The target is a thiol-disulfide isomerase/thioredoxin from Actinomycetes, and the binder is a nanobody, with each chain numbered sequentially as shown.

Target sequence: MTPRLQLMTREGCHLCEEAAATLAQLAAEAGLEPPESIDVDADPETQAEFGDRVPVVLLDGREHSYFAVDVPRLRRDLG

Starting nanobody: QVQLQESGGGLVQPGGSLRLSCAASGSISSFDVMGWYRQAPGKQRELVAAISSSGYTGYADSVKGRFTISRDNAKNTVYLQMNSLKPEDTAVYYCTADRIGVNIRYWGQGTQVTVSS

Computed backbone of the complex, before any changes:
Amino acid sequence: MTPRLQLMTREGCHLCEEAAATLAQLAAEAGLEPPESIDVDADPETQAEFGDRVPVVLLDGREHSYFAVDVPRLRRDLG
Amino acid sequence: QVQLQESGGGLVQPGGSLRLSCAASGSISSFDVMGWYRQAPGKQRELVAAISSSGYTGYADSVKGRFTISRDNAKNTVYLQMNSLKPEDTAVYYCTADRIGVNIRYWGQGTQVTVSS
Repeated sequence: MTPRLQLMTREGCHLCEEAAATLAQLAAEAGLEPPESIDVDADPETQAEFGDRVPVVLLDGREHSYFAVDVPRLRRDLG
Repeated sequence: QVQLQESGGGLVQPGGSLRLSCAASGSISSFDVMGWYRQAPGKQRELVAAISSSGYTGYADSVKGRFTISRDNAKNTVYLQMNSLKPEDTAVYYCTADRIGVNIRYWGQGTQVTVSS
């Protein structure tokens, strides 16, 4: 089962660590599975698609925000 | 099609300030995220600041505390206030606007910022 929330990340990315913590908290608040972290550099197509703006938040497989978690909008969309 | 036009670049001494503007030919409220990238000679283009339609912001560690991104929907403009400028901030700065749901991104032409004594 794929979690509703996914985070496109890169090793050594401080913003990615901050986003992951925020996203995990929102997932727990909403009663969802923990977010899946995906390393963009493990796959050339994923790097090409997302690598210039990590961290990238996906909700249900669709890009929701990048560089930061859009907390107010994500809470509304999870409700 | 939306056009983005940057302005406000120039030559400034270390420690100085500049305010970049990015004027859009259409309403900026229709974009999910707007942001600023920069590219120095011989380096990869990097995202330095982004602002969502809800006003949520993100900054690269290298500029956090010195740069502030903001938006004015009435003027269809996004700003980057750059304070405490360092020689390392020298780059061409590009404005972007994204409609994430349809994978559309617009780029400006760029404005040169040079920080030098």

Every structure and every effect described here is computed, not measured: likely, perhaps, but unverified.

The first step makes two replacements together, Ala50Arg in CDR2 and Ile100Gly in CDR3. With both installed, the binder is predicted to prove inferior to the baseline, which is still the starting design. There, the binder's Ala50 sits against the target's Phe67, and its Ile100 lies against the target's Glu63 and Tyr66. The model finds no trustworthy placement for the variant, so new contacts can't be read. Glycine has no side chain to replace isoleucine's nonpolar surface, which may be part of the problem, but the pair can't be separated. The baseline stays.

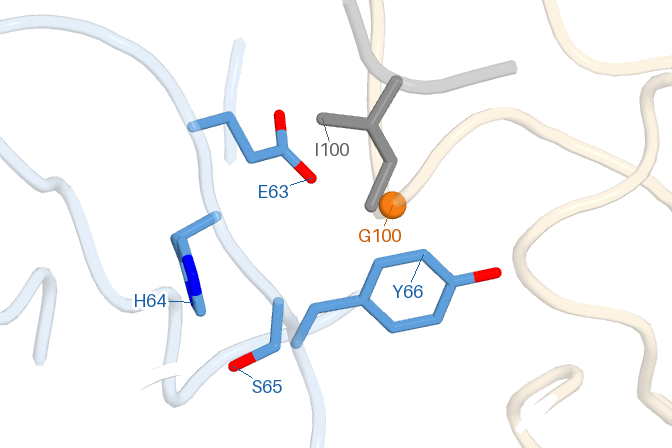
Ile100Gly, laid onto the earlier design's pose, with the old side chain in gray, the new one in orange and the target's Glu63, His64, Ser65 and Tyr66 in blue. Throughout, dashed lines are the polar contacts of just the one model drawn; some don't hold up in repeat predictions, and the text doesn't count them.

The second step is a single replacement in CDR2, Ala50Val. It would seem, from the prediction, that Ala50Val leaves affinity for the target lower. Alanine touches the target's Phe67 in the baseline; for the valine variant, the model again offers no dependable placement. The contacts therefore don't tell us why this small nonpolar change costs anything. The baseline keeps its alanine.

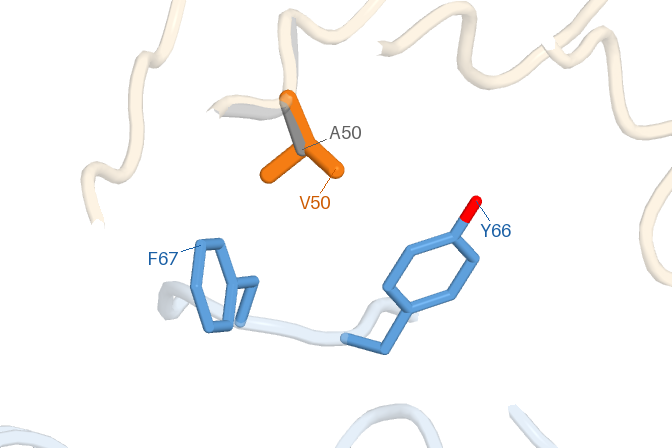
Ala50Val, laid onto the earlier design's pose, near the target's Tyr66 and Phe67.

Next comes CDR1, with Val33Asn. Carrying Val33Asn, the binder is predicted to form a stronger interaction with the target than the baseline does. Valine rests against the target's Tyr66. Asparagine keeps that contact and adds a hydrogen bond from its side chain to the backbone of Tyr66, while the binder's Ile100 now also touches the target's His64. A plausible reading is that a polar side chain pays off here because it can bond to the backbone, which valine's cannot. This replacement is carried forward, so the baseline now has Asn33.

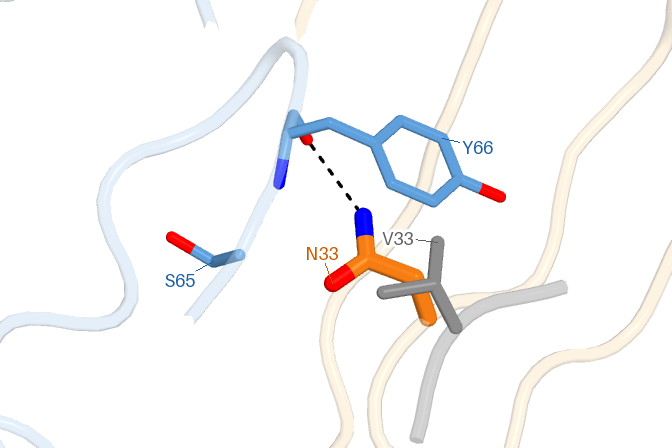
Val33Asn, beside the target's Ser65 and Tyr66.

The following step returns to CDR2 with Ser53Thr. If Ser53Thr is made, the binder is expected to bind the target worse. In the baseline, Ser53 hydrogen-bonds to the target's Asp70; threonine is left with only a marginal contact there. Threonine still has a hydroxyl, so the likelier culprit is its extra bulk. Ser53 stays in the baseline.

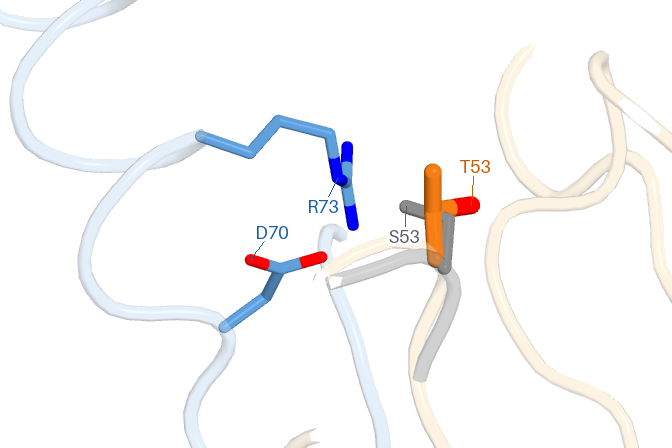
Ser53Thr, with the target's Asp70 and Arg73.

Two replacements arrive together in the next step: Asn33Ile in CDR1 and Val102Tyr in CDR3. Introduced into this binder, the pair is predicted to be a setback for binding. Ile33 still lies against the target's Tyr66, but the hydrogen bond to its backbone is gone, as isoleucine's side chain can't form one. Residue 102 has no steady contact with the target before or after. Elsewhere, the binder's Tyr37 loses its hydrogen bond to the target's Asp52, and the binder's Tyr56 shifts from Val71 and Pro72 to Ala68 and Val69. The lost bond at 33 may matter, but the step doesn't isolate it. The baseline is unchanged.

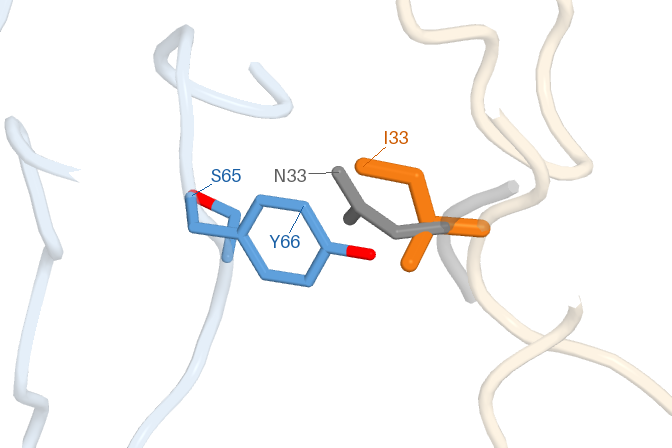
Asn33Ile, beside the target's Ser65 and Tyr66.

Now Ser54Gln, again in CDR2. With Ser54Gln installed, the binder is predicted to prove far inferior. Ser54 hydrogen-bonds to the target's Asp70 and touches Pro72; glutamine keeps the proline contact but not the bond to Asp70. Since glutamine is polar too, its greater length is a reasonable suspect. The baseline holds on to Ser54.

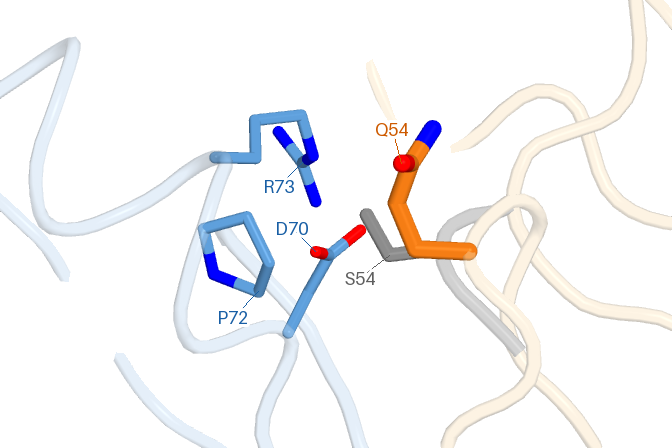
Ser54Gln, with the target's Asp70, Pro72 and Arg73.

The next step pairs Gly58Asp with Tyr59Ala, neighbors at the end of CDR2. It would seem, on the model's account, that the pair leaves affinity for the target much lower. In the baseline both residues only graze the target, Gly58 near Leu15, Phe67 and Ala68, and Tyr59 near Leu15 and Phe67. The variant has no placement worth reading. Aspartate brings charge toward a largely nonpolar patch, which may hurt, but the loss of the tyrosine ring could matter just as much. Neither replacement is kept.

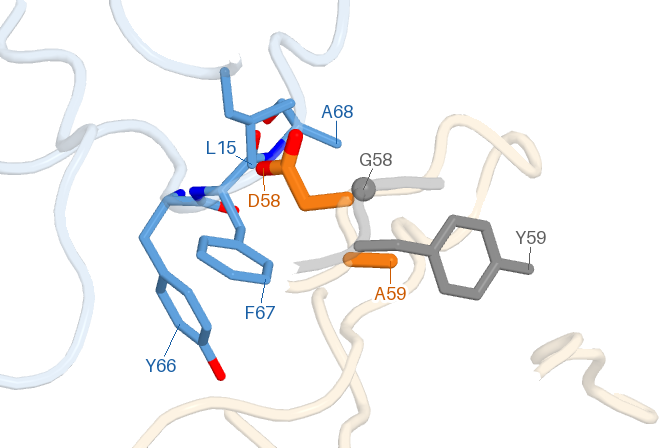
Gly58Asp and Tyr59Ala, laid onto the earlier design's pose, near the target's Leu15, Tyr66, Phe67 and Ala68.

Ala50Val comes back in the next step, this time in a baseline that carries Asn33. Carrying Ala50Val, the binder is predicted to form an interaction with the target that is stronger than the baseline's. Valine touches the same target residues as alanine did, Tyr66 and Phe67. Around it the changes are mixed: the binder's Tyr56 gains a side-chain hydrogen bond to the backbone of Tyr66 and contacts with Ser65 and Ala68, while Asn33 and Tyr37 lose their hydrogen bonds and Ser52 loses its contact with Asp70. Valine's extra nonpolar surface may help in this setting, but the contacts don't explain why the same replacement fares differently in the starting design. The baseline now carries Asn33 and Val50.

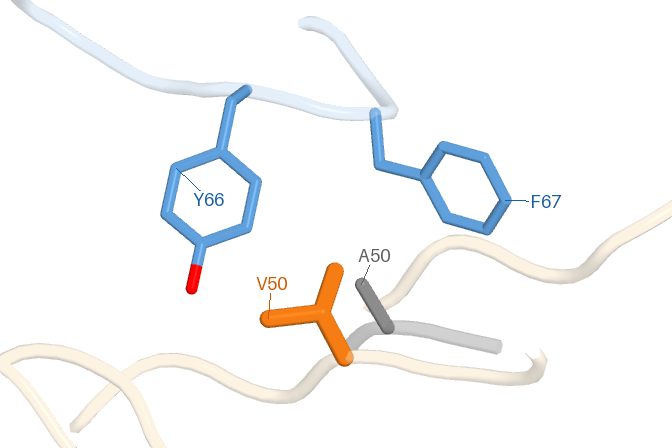
Ala50Val, in the binder carrying Asn33, near the target's Tyr66 and Phe67.

Next is Tyr56Ile in CDR2. If Tyr56Ile is made, the binder is expected to bind the target much worse. Tyr56 touches the target's Ser65, Ala68 and Asp70 and hydrogen-bonds to the backbone of Tyr66. Isoleucine touches Asp70 and Pro72 and, having no polar group in its side chain, can't replace that bond, which probably accounts for some of the loss. The binder's Lys64 also gives up a salt bridge with the target's Glu18, though Tyr37 regains its hydrogen bond to Asp52. Tyr56 remains in the baseline.

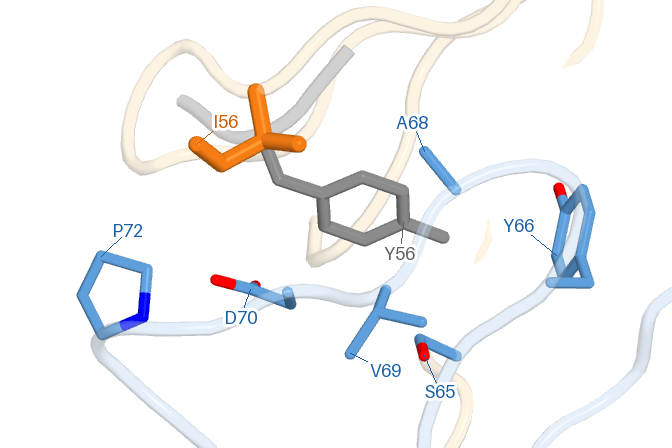
Tyr56Ile, with the target's Ser65, Tyr66, Ala68, Val69, Asp70 and Pro72.

We move to CDR3 for Arg105Ile. Introduced into this binder, Arg105Ile is predicted to be a setback for binding. Arg105 forms a salt bridge with the target's Asp52, despite the like charge of the target's Arg53 nearby; isoleucine only grazes Arg53. The binder's Arg45 picks up a salt bridge with Asp52, but Ser54 loses its hydrogen bond to Asp70. The likely lesson is that an uncharged side chain wastes the acidic partner. Arg105 stays.

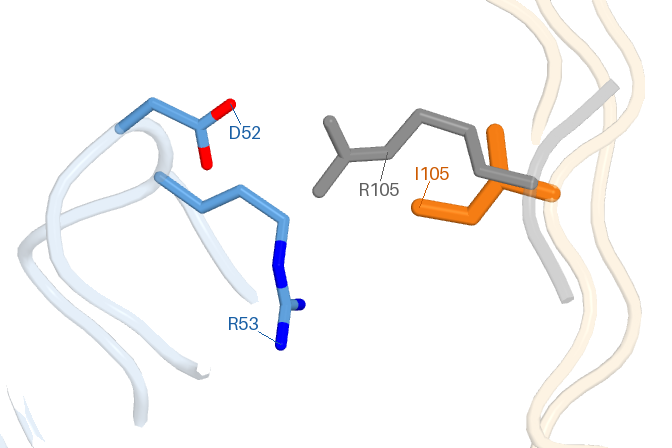
Arg105Ile, with the target's Asp52 and Arg53.

The next step makes two CDR2 replacements at once, Ser52Tyr and Tyr56Ile. With both installed, the binder is predicted to prove superior to the baseline. Ser52 barely meets the target's Asp70, whereas Tyr52 touches Ser65 and Asp70 and hydrogen-bonds to the backbone of Tyr66. Ile56 gives up Tyr56's version of that bond and settles against Pro72. So the new tyrosine seems to take over the old one's polar role. Tyr56Ile alone, in this same baseline, is predicted to be much worse, so the gain depends on Ser52Tyr being present; Ser52Tyr alone is untested. The salt bridges of Arg105 and Lys64 disappear, yet the pair is carried forward, giving a baseline with Asn33, Val50, Tyr52 and Ile56.

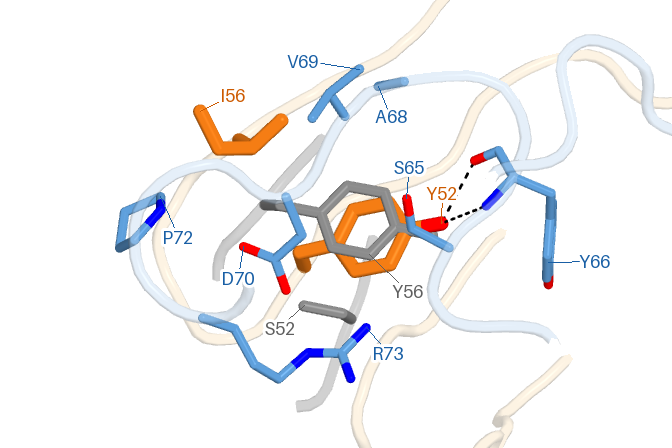
Ser52Tyr and Tyr56Ile, with the target's Ser65, Tyr66, Ala68, Val69, Asp70, Val71, Pro72 and Arg73.

Position 56 changes again, with Ile56Lys. It would seem, as modelled, that Ile56Lys leaves affinity for the target lower. Isoleucine's contact with the target's Pro72 gives way to lysine contacts with Ala68, Val69 and Asp70, and the binder's Lys64 regains its salt bridge with Glu18. That sounds like a fair trade on paper; perhaps a charged chain is simply a poorer match for this mostly nonpolar stretch. Ile56 stays in the baseline.

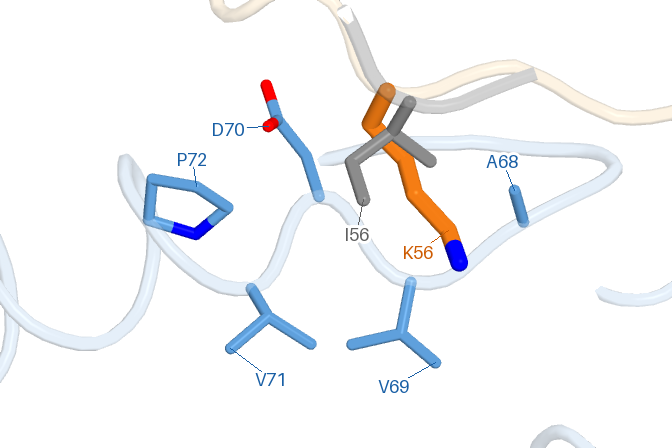
Ile56Lys, with the target's Ala68, Val69, Asp70, Val71 and Pro72.

The next replacement is Val50Ser, in CDR2. Carrying Val50Ser, the binder is predicted to form a weaker interaction with the target than the baseline does. Valine sits firmly against the target's Tyr66 and Phe67, while serine only skims them. A smaller, polar side chain plausibly offers these aromatic residues too little nonpolar surface. Val50 is retained.

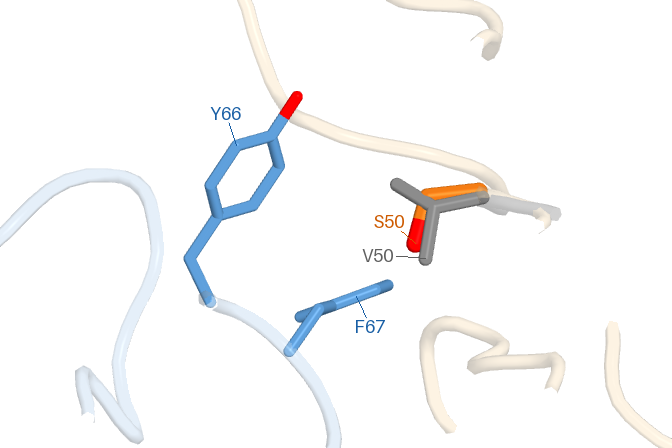
Val50Ser, near the target's Tyr66 and Phe67.

The same position then takes Val50Ala. If Val50Ala is made, the binder is expected to bind the target worse. Alanine makes just a slight contact with the target's Phe67, and the salt bridge regained between the binder's Lys64 and the target's Glu18 doesn't make up for it. Alanine is nonpolar, so here the shortfall looks like one of size. The baseline keeps valine.

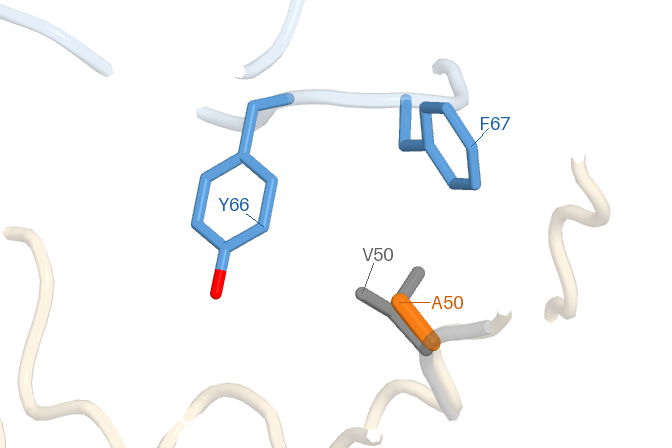
Val50Ala, near the target's Tyr66 and Phe67.

Now Tyr52Phe, which removes a single hydroxyl group in CDR2. Introduced into this binder, Tyr52Phe is predicted to be a major setback for binding. Phenylalanine still touches the target's Ser65 and Asp70, and adds Ala68, but the hydrogen bond to the backbone of Tyr66 is lost. The binder's Asn33, Ser54 and Ile100 each lose a contact as well. With the ring preserved, the missing hydroxyl is the natural suspect. Tyr52 stays.

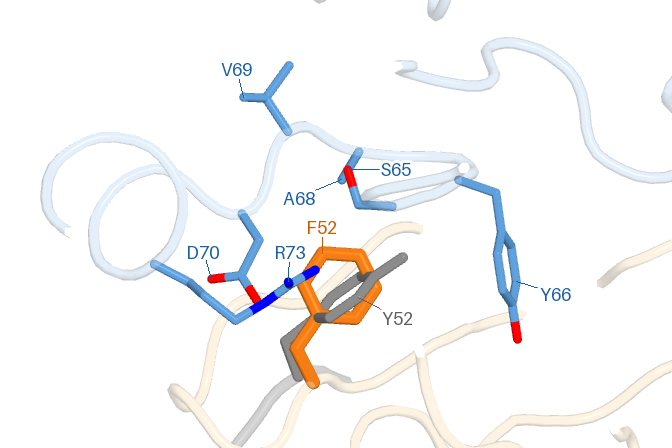
Tyr52Phe, with the target's Ser65, Tyr66, Ala68, Val69, Asp70 and Arg73.

Back in CDR1, the next step is Asn33Tyr. With Asn33Tyr installed, the binder is predicted to prove far inferior. In the baseline, Asn33 hydrogen-bonds to the target's Tyr66; the tyrosine variant yields no placement clear enough to interpret. Tyrosine can hydrogen-bond too, so its much larger size is the more likely difficulty. Asn33 remains.

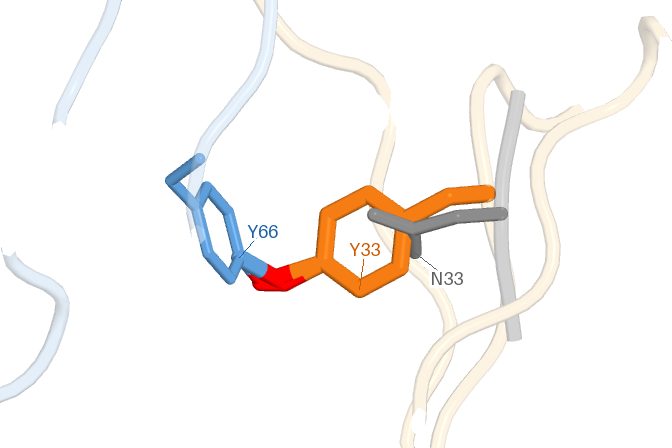
Asn33Tyr, with the target's Tyr66.

Its neighbor follows, with Asp32Tyr. It would seem, by the model's reckoning, that Asp32Tyr leaves affinity for the target much lower. Asp32 only brushes the target's Arg73, and Tyr32 is little different, grazing His64 and Arg73. Meanwhile, the binder's Arg105 loses its hydrogen bond to Tyr66. Removing a negative charge near an arginine may contribute, but these contacts hardly explain so large a drop. The baseline keeps Asp32.

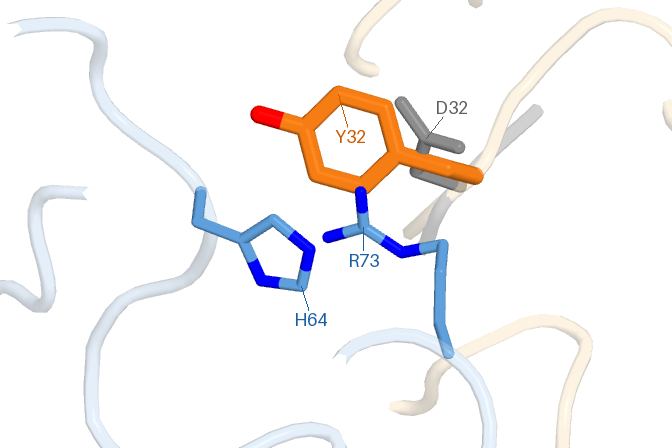
Asp32Tyr, with the target's His64 and Arg73.

The next step is Tyr52Ile. Carrying Tyr52Ile, the binder is predicted to form a far weaker interaction with the target than the baseline does. Isoleucine holds on to the target's Asp70 but loses Ser65 and the hydrogen bond to the backbone of Tyr66, which its side chain has no means to make. The binder's Asn33 and Arg105 also lose their hydrogen bonds to Tyr66, and a regained salt bridge between Arg105 and Asp52 isn't enough to compensate. Tyr52 stays.

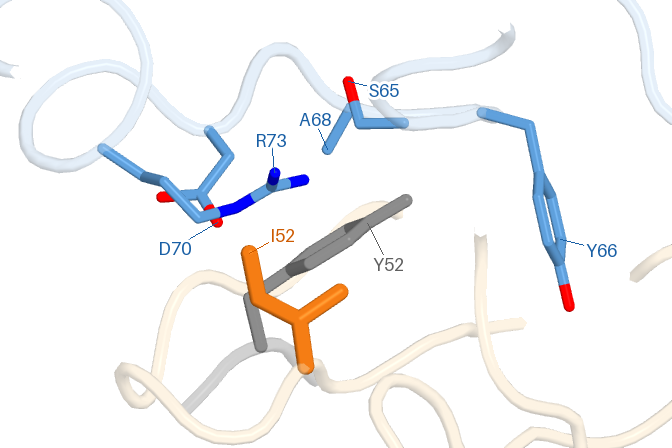
Tyr52Ile, with the target's Ser65, Tyr66, Ala68, Asp70 and Arg73.

That leaves the baseline as the overall best: the starting nanobody with Val33Asn, Ala50Val, Ser52Tyr and Tyr56Ile, predicted to bind far better than the start.

Final nanobody: QVQLQESGGGLVQPGGSLRLSCAASGSISSFDNMGWYRQAPGKQRELVAVIYSSGITGYADSVKGRFTISRDNAKNTVYLQMNSLKPEDTAVYYCTADRIGVNIRYWGQGTQVTVSS

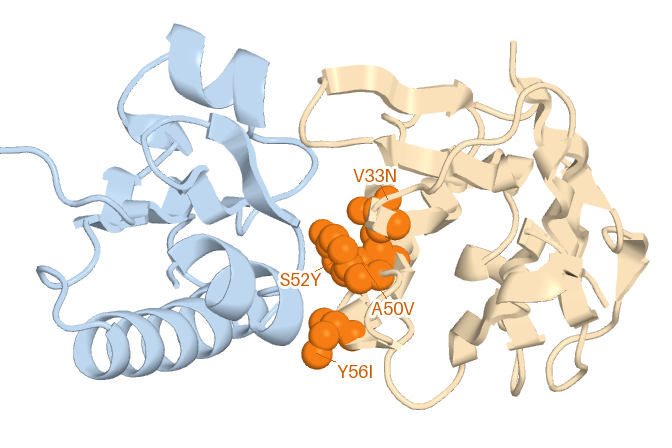
The whole final complex, with the target in pale blue, the binder in pale orange and the side chains that differ from the start as orange spheres.

So what does this target want from a binder? The predictions favor gathering around the target's Tyr66. At binder position 33 they favor asparagine, compact and able to hydrogen-bond; valine falls short, tyrosine does much worse, and isoleucine fares worse in a paired test. At 52 they favor tyrosine, since both phenylalanine and isoleucine lose the bond to the Tyr66 backbone. At 50 they favor valine against Tyr66 and Phe67, but only once Asn33 is present.

Position 56 depends on its neighbor: tyrosine is preferred while 52 is serine, and isoleucine, resting on Pro72, works once 52 is tyrosine. Near Asp70, small serines at 53 and 54 look best left alone, as even modest added bulk is predicted to cost a hydrogen bond. At 105, arginine is favored over isoleucine, and at 32, aspartate over tyrosine, though that second preference is poorly explained.

Some advice is softer. Keeping Ile100, Gly58 and Tyr59 seems prudent, but each was changed only alongside another residue. Leu47, Asp61 and Asp98 also contact the target in the final model, and none has been varied. What the predictions most clearly disfavor is trading away a hydrogen bond to Tyr66 or Asp70 without another residue to take over its role, and judging a replacement without regard to its neighbors.